Substitutions in a minibinder against a beta-lactamase hydrolase-like protein

The target is the beta-lactamase hydrolase-like protein phosphatase-like domain-containing protein from Pseudomonadota.

Target sequence: MQNILYLCILITIIPYERRSMQLYWLSDNIGVCDQISPEDVLELSSCGVKSIICNRPDRESGPDQPDADSIGQASKKLGIEFAFHPVESNFQTEQDASEMAKYLCKLPKPIIAYCRSGGRSTALIGLAEQLQFINLQELE

Starting binder, the first baseline: QSVEELADELIEPLRRILEDEYELFLKKNPGKSAVAFKEVTEKFLKLIRKQSIERIAKAREEQ

Folding the sequences together gives this model.
Amino acid sequence: MQNILYLCILITIIPYERRSMQLYWLSDNIGVCDQISPEDVLELSSCGVKSIICNRPDRESGPDQPDADSIGQASKKLGIEFAFHPVESNFQTEQDASEMAKYLCKLPKPIIAYCRSGGRSTALIGLAEQLQFINLQELE
Amino acid sequence: QSVEELADELIEPLRRILEDEYELFLKKNPGKSAVAFKEVTEKFLKLIRKQSIERIAKAREEQ
Repeated sequence: MQNILYLCILITIIPYERRSMQLYWLSDNIGVCDQISPEDVLELSSCGVKSIICNRPDRESGPDQPDADSIGQASKKLGIEFAFHPVESNFQTEQDASEMAKYLCKLPKPIIAYCRSGGRSTALIGLAEQLQFINLQELE
Repeated sequence: QSVEELADELIEPLRRILEDEYELFLKKNPGKSAVAFKEVTEKFLKLIRKQSIERIAKAREEQ
């Protein structure tokens, strides 16, 4: 009991310094960011985000990488649509871009897509635009 | 600050995360090529830059 109370006091007393998400808007309605936590979903909700797409495979990094399902559950609690579309970096296929385009067109906006750094999500959206599966300006 | 300089400041972080992703891929996949990745992403950065310039210029006209 005393160890549990001490641990709770340490968590409460130490200021929780929220890591700032590295969020980049590609248009008024489509953005990308680095890996998010379930707590970050609350901040996205407060900014008016309506949908999240995860482009990162589970267990790509160490044990601190949140599973996509945990982000999806946090999203659903806040009324945010969630899509799991994992892709490998630098091996994105035309099929990957086509599937991404379906989400970008269908999901309520604004949409945030995330991976490790946002780079993979950005490249995937760029490929979809280049293949003319989307027009980024029209999704605005 | 010019419209172009401001657009470049907005684009530069996107360029850096794309460069970081490219470098990580090369480290994890020695001997593999990612030329298509670079070509796609540079073309996309040019598009986003052009759109940013247009949005900034429009916003300044409306002030």

Every structure and binding outcome here is computed, not measured.

Problem. Binder L18 packs against target G119, T122 and A123, while binder L24 and N29 graze target R116 and F91, respectively. Does predicted binding survive L18Y+L24E+N29W intact?

Solution. No, it weakens sharply, and no reliable pose emerges. Tyrosine may crowd those small target residues, but any of the substitutions could be responsible.

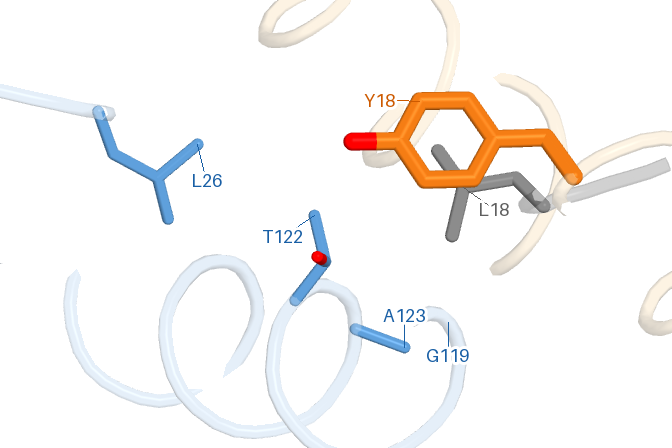
L18Y near target G119, T122 and A123, with the old side chain gray, the new orange and target residues blue. Dashes in these pictures mark polar contacts in a single prediction; the description keeps to bonds found in a majority of the models.

Problem. T41, in the binder's second helix, rests on target A123. State how T41D alters the modelled interaction.

Solution. It is enhanced, and this candidate becomes the baseline. The aspartate only brushes A123, which binder F37 also leaves, so the contacts do not explain the gain.

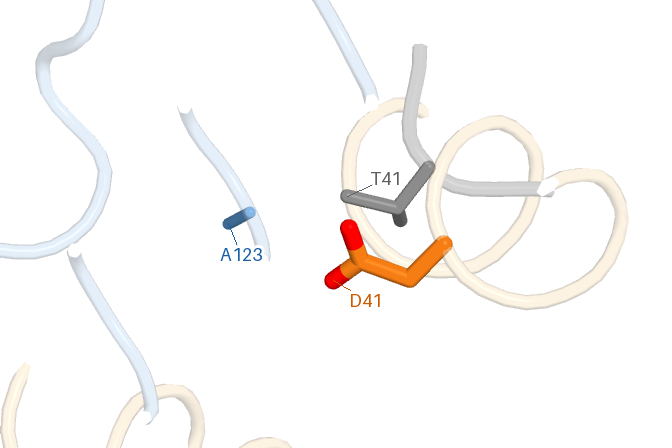
T41D beside target A123.

Problem. Binder F37 now lies against target N90. Categorise F37M: predicted to be affinity-enhancing, affinity-reducing or affinity-neutral.

Solution. Affinity-neutral in the model, so the baseline stays. Methionine scarcely reaches N90, suggesting that this contact matters little.

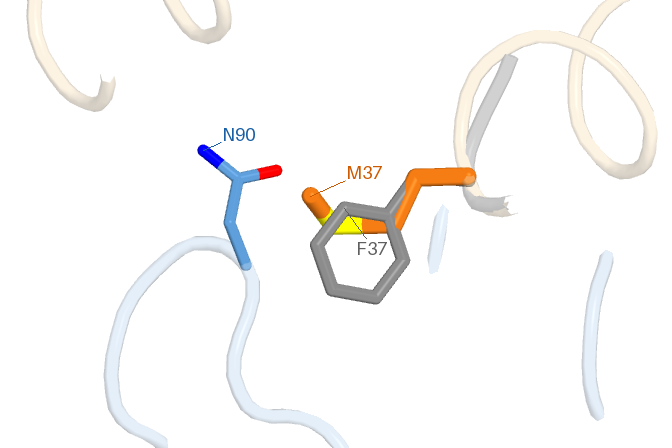
F37M beside target N90.

Problem. L14, in the binder's first helix, packs against target Y24 and L26. Will the target be bound less tightly in the model after L14G?

Solution. Yes, far less tightly, with no dependable pose. Glycine probably leaves this hydrophobic patch uncovered and loosens the helix.

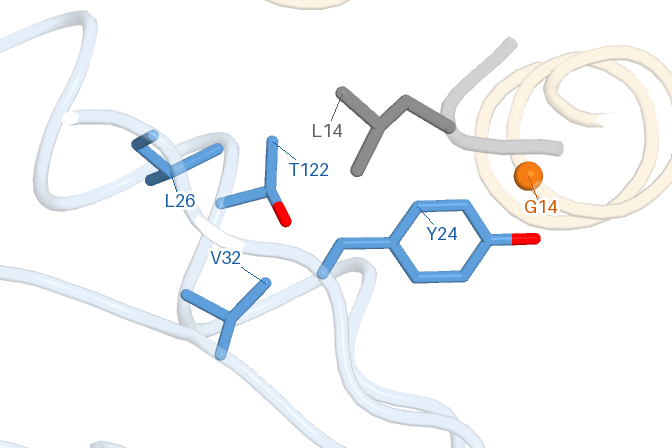
L14G near target Y24, L26, V32 and T122.

Problem. Binder V40 touches target L127 and Q130, and binder Q51 touches target Q137. Hypothetically, would V40I+Q51M make predicted binding worse or better?

Solution. Better, and both are carried forward. I40 keeps the same partners, while M51 adds target S27 and L136. Binder R55 gains a hydrogen bond to the target's L26 backbone. Extra nonpolar packing plausibly helps, though neither substitution is tested alone.

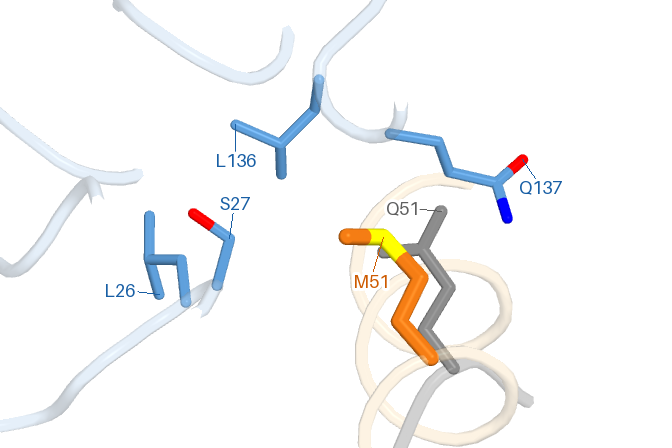
Q51M among target L26, S27, L136 and Q137.

Problem. Binder L24 touches target S89, and binder L47 touches target E129 and Q137. Binder R55, besides its backbone bond, contacts target S27 and forms a salt bridge with D28. Does predicted binding survive L24Y+L47S+R55Y intact?

Solution. No, it weakens. The tyrosine at 24 adds target E60 and R116, but S47 hardly reaches E129, and Y55 moves to target N3 and L5. The new contacts apparently fail to repay the lost packing and polar bonds.

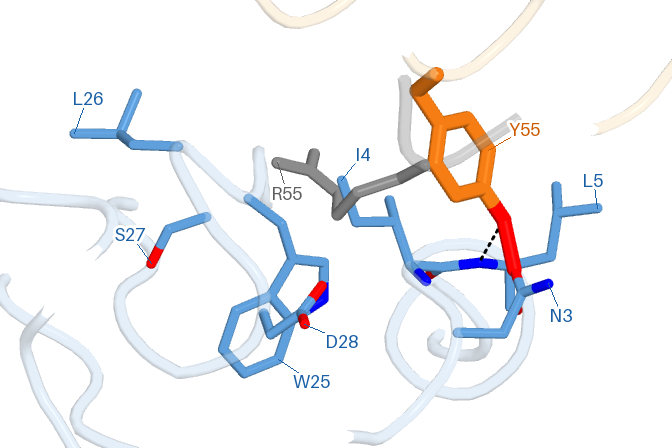
R55Y near target N3, L5, L26, S27 and D28.

Problem. Binder L14 covers target Y24 and L26, and binder I40 meets target L127 and Q130. State how L14S+I40Y alters the modelled interaction.

Solution. It is greatly diminished, and the binder docks differently. S14 hydrogen-bonds to target Y24 but loses L26, while Y40 bonds to the backbone of target G119 and R120. These bonds seem poor replacements for hydrophobic packing.

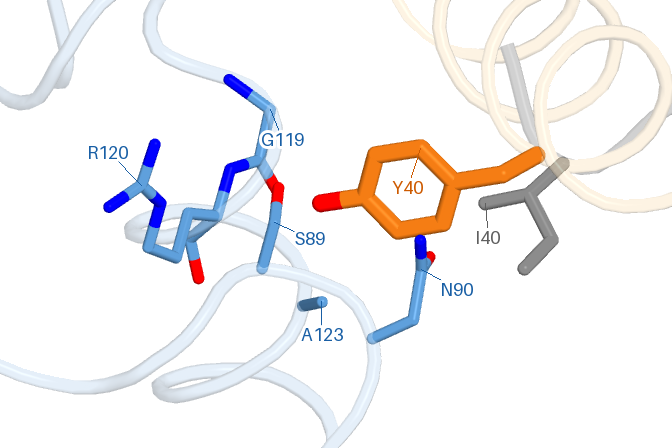
I40Y near target G119 and R120, with the old binder laid onto the new pose.

Problem. Binder R15 has no steady contact with the target. Categorise R15E by its predicted effect on affinity.

Solution. Strongly affinity-reducing in the model. E15 also makes no steady contact, yet the pose shifts and binder R55 loses its backbone bond. The cause is unclear, though repulsion from the binder's own E12 and E19 might unsettle the helix.

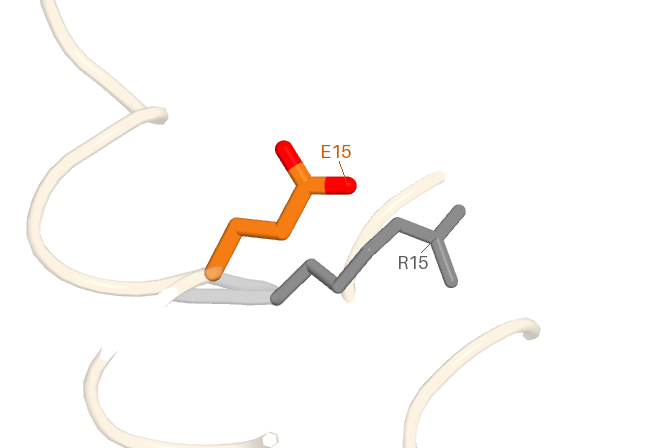
R15E, with no target residue close enough to draw.

Problem. Binder E21 hydrogen-bonds to target S89, pairs with R116 and lies against G119 and R120. Binder A34 has no steady partner, and binder L47 touches target E129 and Q137. Will the target be bound less tightly in the model after E21Q+A34T+L47F?

Solution. Yes, much less tightly. Q21 retains only G119, T34 stays clear of the target, and F47 adds target L136. Losing a negative charge beside the target's arginines is a likely cause, though it is not isolated.

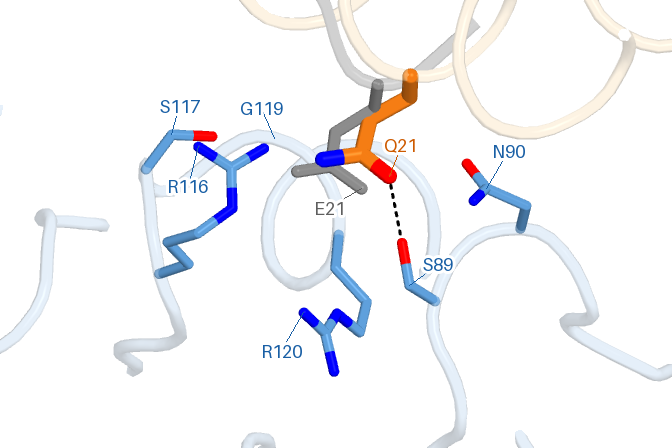
E21Q near target S89, R116, G119 and R120.

Problem. Binder F37 now only skims target Q92 and L127. Hypothetically, would F37E make predicted binding worse or better?

Solution. Much worse. E37 finds no steady partner, the pose shifts, and binder L47 loses target Q137. So slight an original contact hardly explains so large a drop.

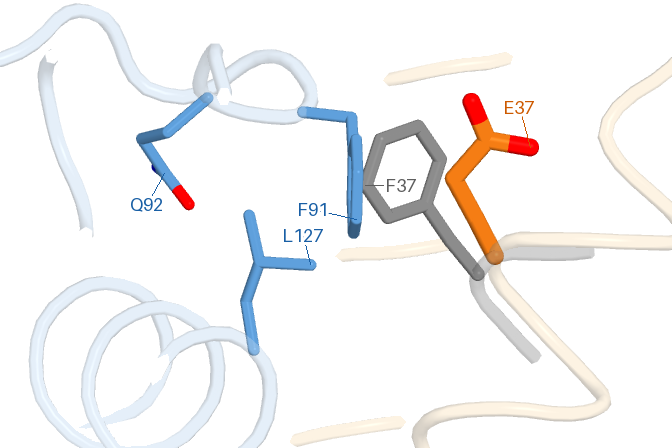
F37E near target F91, Q92 and L127.

Problem. Binder F44 nestles among target L26, T122, I125, G126, E129 and L136. Does predicted binding survive F44H intact?

Solution. No, it weakens severely. H44 hydrogen-bonds to the T122 backbone but loses E129 and L136, and the shifted pose takes binder L14 off target L26. This largely nonpolar pocket probably suits phenylalanine better than a smaller, polar ring.

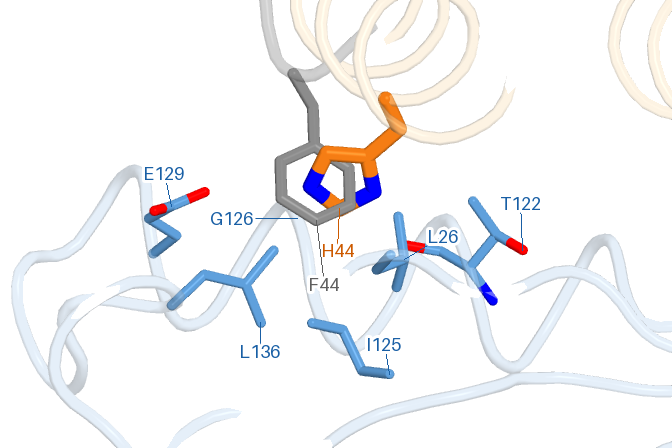
F44H among target L26, T122, I125, G126, E129 and L136.

Problem. Binder K43 hydrogen-bonds to target Q130. State how K43M alters the modelled interaction.

Solution. It is greatly diminished, leaving no trustworthy pose. Methionine has similar reach but no charged amino group, so lysine's polar tip seems to matter.

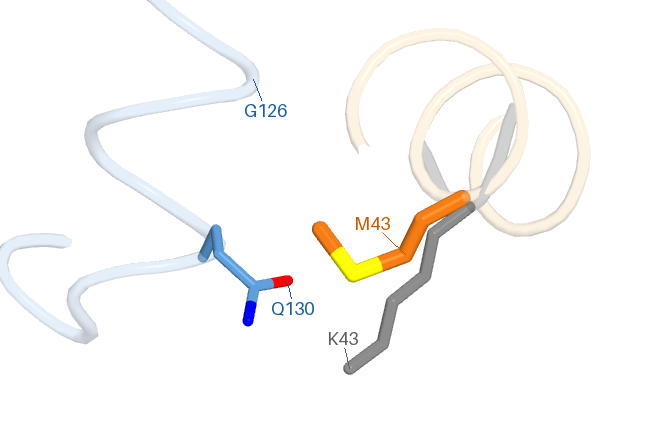
K43M near target G126 and Q130, with the variant laid onto the earlier design's pose.

Problem. Binder P13 sits against target Y24. Categorise P13G by its predicted effect on affinity.

Solution. Affinity-enhancing in the model, giving a new baseline. G13 barely meets Y24, but binder R16 now hydrogen-bonds to it, and binder R55 bonds to the target's W25 backbone. Removing proline may let the first helix settle more comfortably.

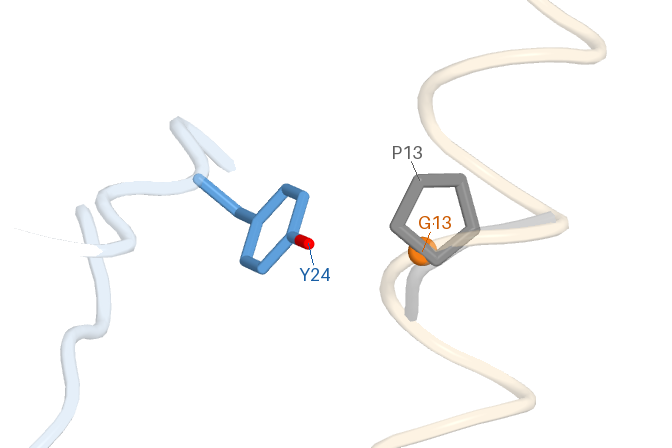
P13G beside target Y24.

Problem. Binder R55 holds the target's W25 backbone, touches S27 and forms a salt bridge with D28. Will the target be bound less tightly in the model after R55D?

Solution. Yes, far less tightly, and no convincing pose remains. Aspartate is short, cannot donate that hydrogen bond and probably repels D28.

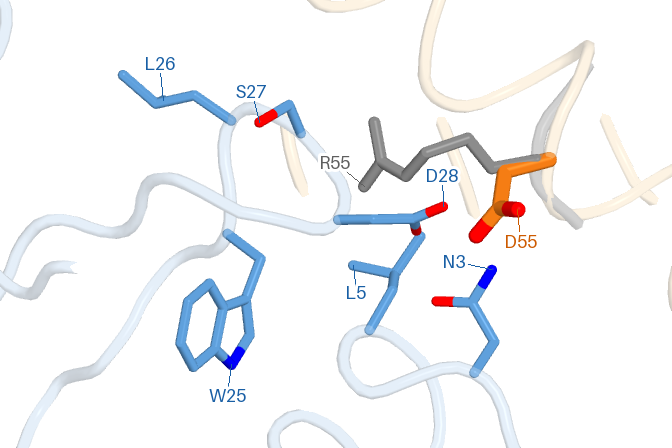
R55D near target W25, S27 and D28, with the variant laid onto the earlier design's pose.

Problem. Binder L10 touches target Y24, binder L14 touches Y24 and L26, and binder F44 fills the pocket around target I125. Hypothetically, would L10D+L14M+F44P make predicted binding worse or better?

Solution. Much worse, with a shifted pose. D10 keeps Y24, M14 trades L26 for target G118 and G119, and P44 retains only target T122. Proline likely vacates the pocket and strains the helix, although the other substitutions may contribute.

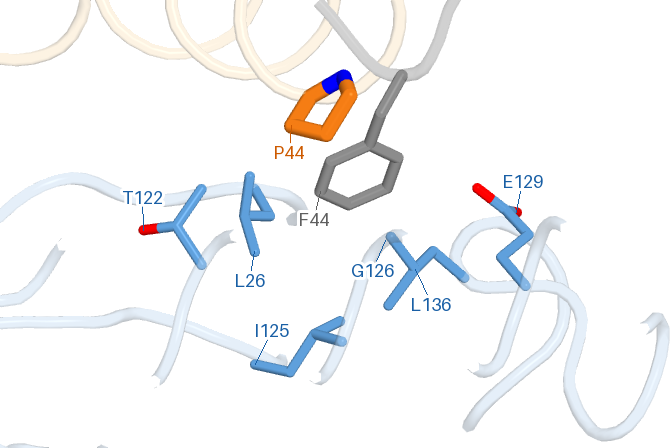
F44P near target L26, T122, I125 and L136.

Problem. Binder F25 lies against target N90, while binder F37 and E62 have no steady partners. Does predicted binding survive F25M+F37E+E62A intact?

Solution. Yes, and it improves, so all are carried forward. M25 keeps N90 and joins binder E37 and K32 against target F91, while A62 stays clear. Binder K28 and N29 hydrogen-bond to target S89 and N90, respectively. A closer grip on this target loop may explain the gain. F37E alone hurt an earlier baseline, so its effect appears to depend on context.

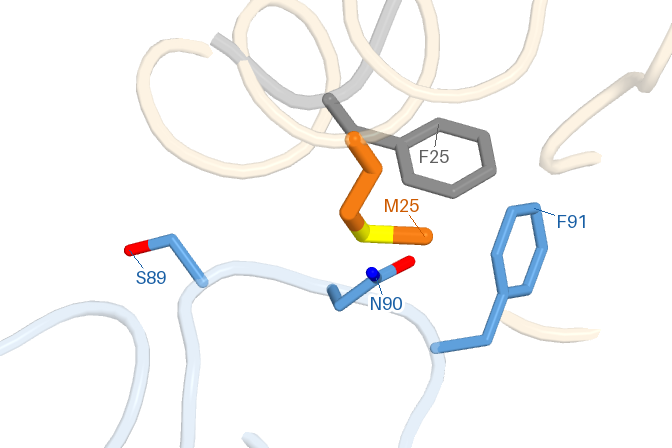
F25M near target S89, N90 and F91.

Problem. Binder I17 packs against target Y24, S117, G118 and G119. State how I17K alters the modelled interaction.

Solution. It is greatly diminished. The binder adopts a different pose, with K17 forming a salt bridge to target D34. The snug original site probably cannot accommodate a long, charged side chain.

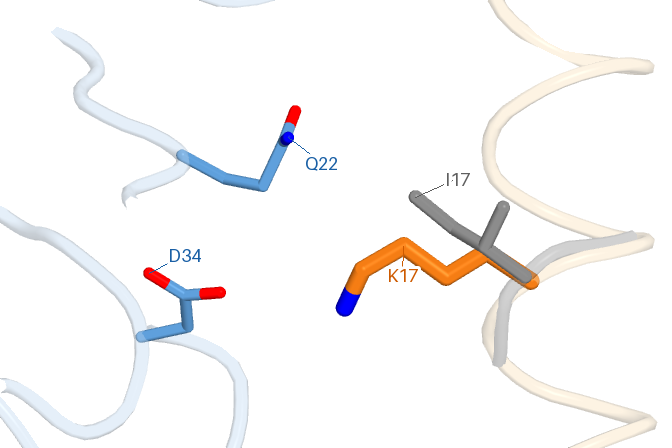
I17K near target Q22 and D34, with the old binder laid onto the new pose.

Problem. In the binder's loop, N29 hydrogen-bonds to target N90 and touches F91, which binder S33 grazes. Categorise N29M+S33R by its predicted effect on affinity.

Solution. Strongly affinity-reducing in the model. R33 packs on F91 and bonds to the target's Q92 backbone, but M29 barely reaches N90. Binder E21 and M25 also lose target S89 and F91, respectively. Disrupting this network probably outweighs the new bond.

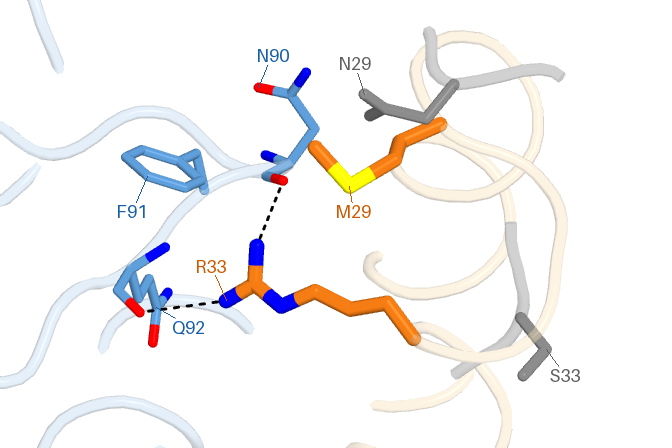
N29M+S33R near target N90, F91 and Q92.

The best design carries P13G+F25M+F37E+V40I+T41D+Q51M+E62A and is predicted to bind far better than the start: QSVEELADELIEGLRRILEDEYELMLKKNPGKSAVAEKEIDEKFLKLIRKMSIERIAKAREAQ

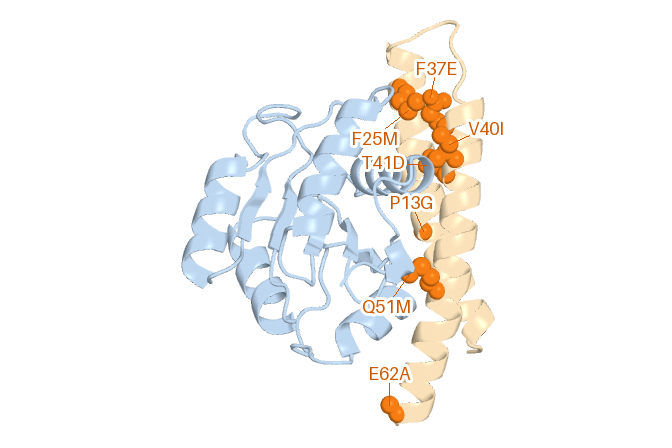
The final complex, target pale blue and binder pale orange, with side chains that differ from the start as orange spheres.

The predictions favor a hydrophobic core: binder L14 and I17 over target Y24, L18 against target T122 and A123, and F44 in the pocket lined by target L26, I125 and L136. Nonpolar I40, L47 and M51 extend the binder's coverage. Around this core, they favor an acid at binder 21 facing target R116 and R120, arginine at 55 by target W25 and D28, lysine at 43, and binder M25 and N29 against target N90 and F91.

They disfavor shrinking the core residues or making them polar, keeping proline at binder 13, and reversing the charge at binder 55 or even at 15, which has no steady target contact. A new hydrogen bond or salt bridge seldom appears to compensate for lost packing.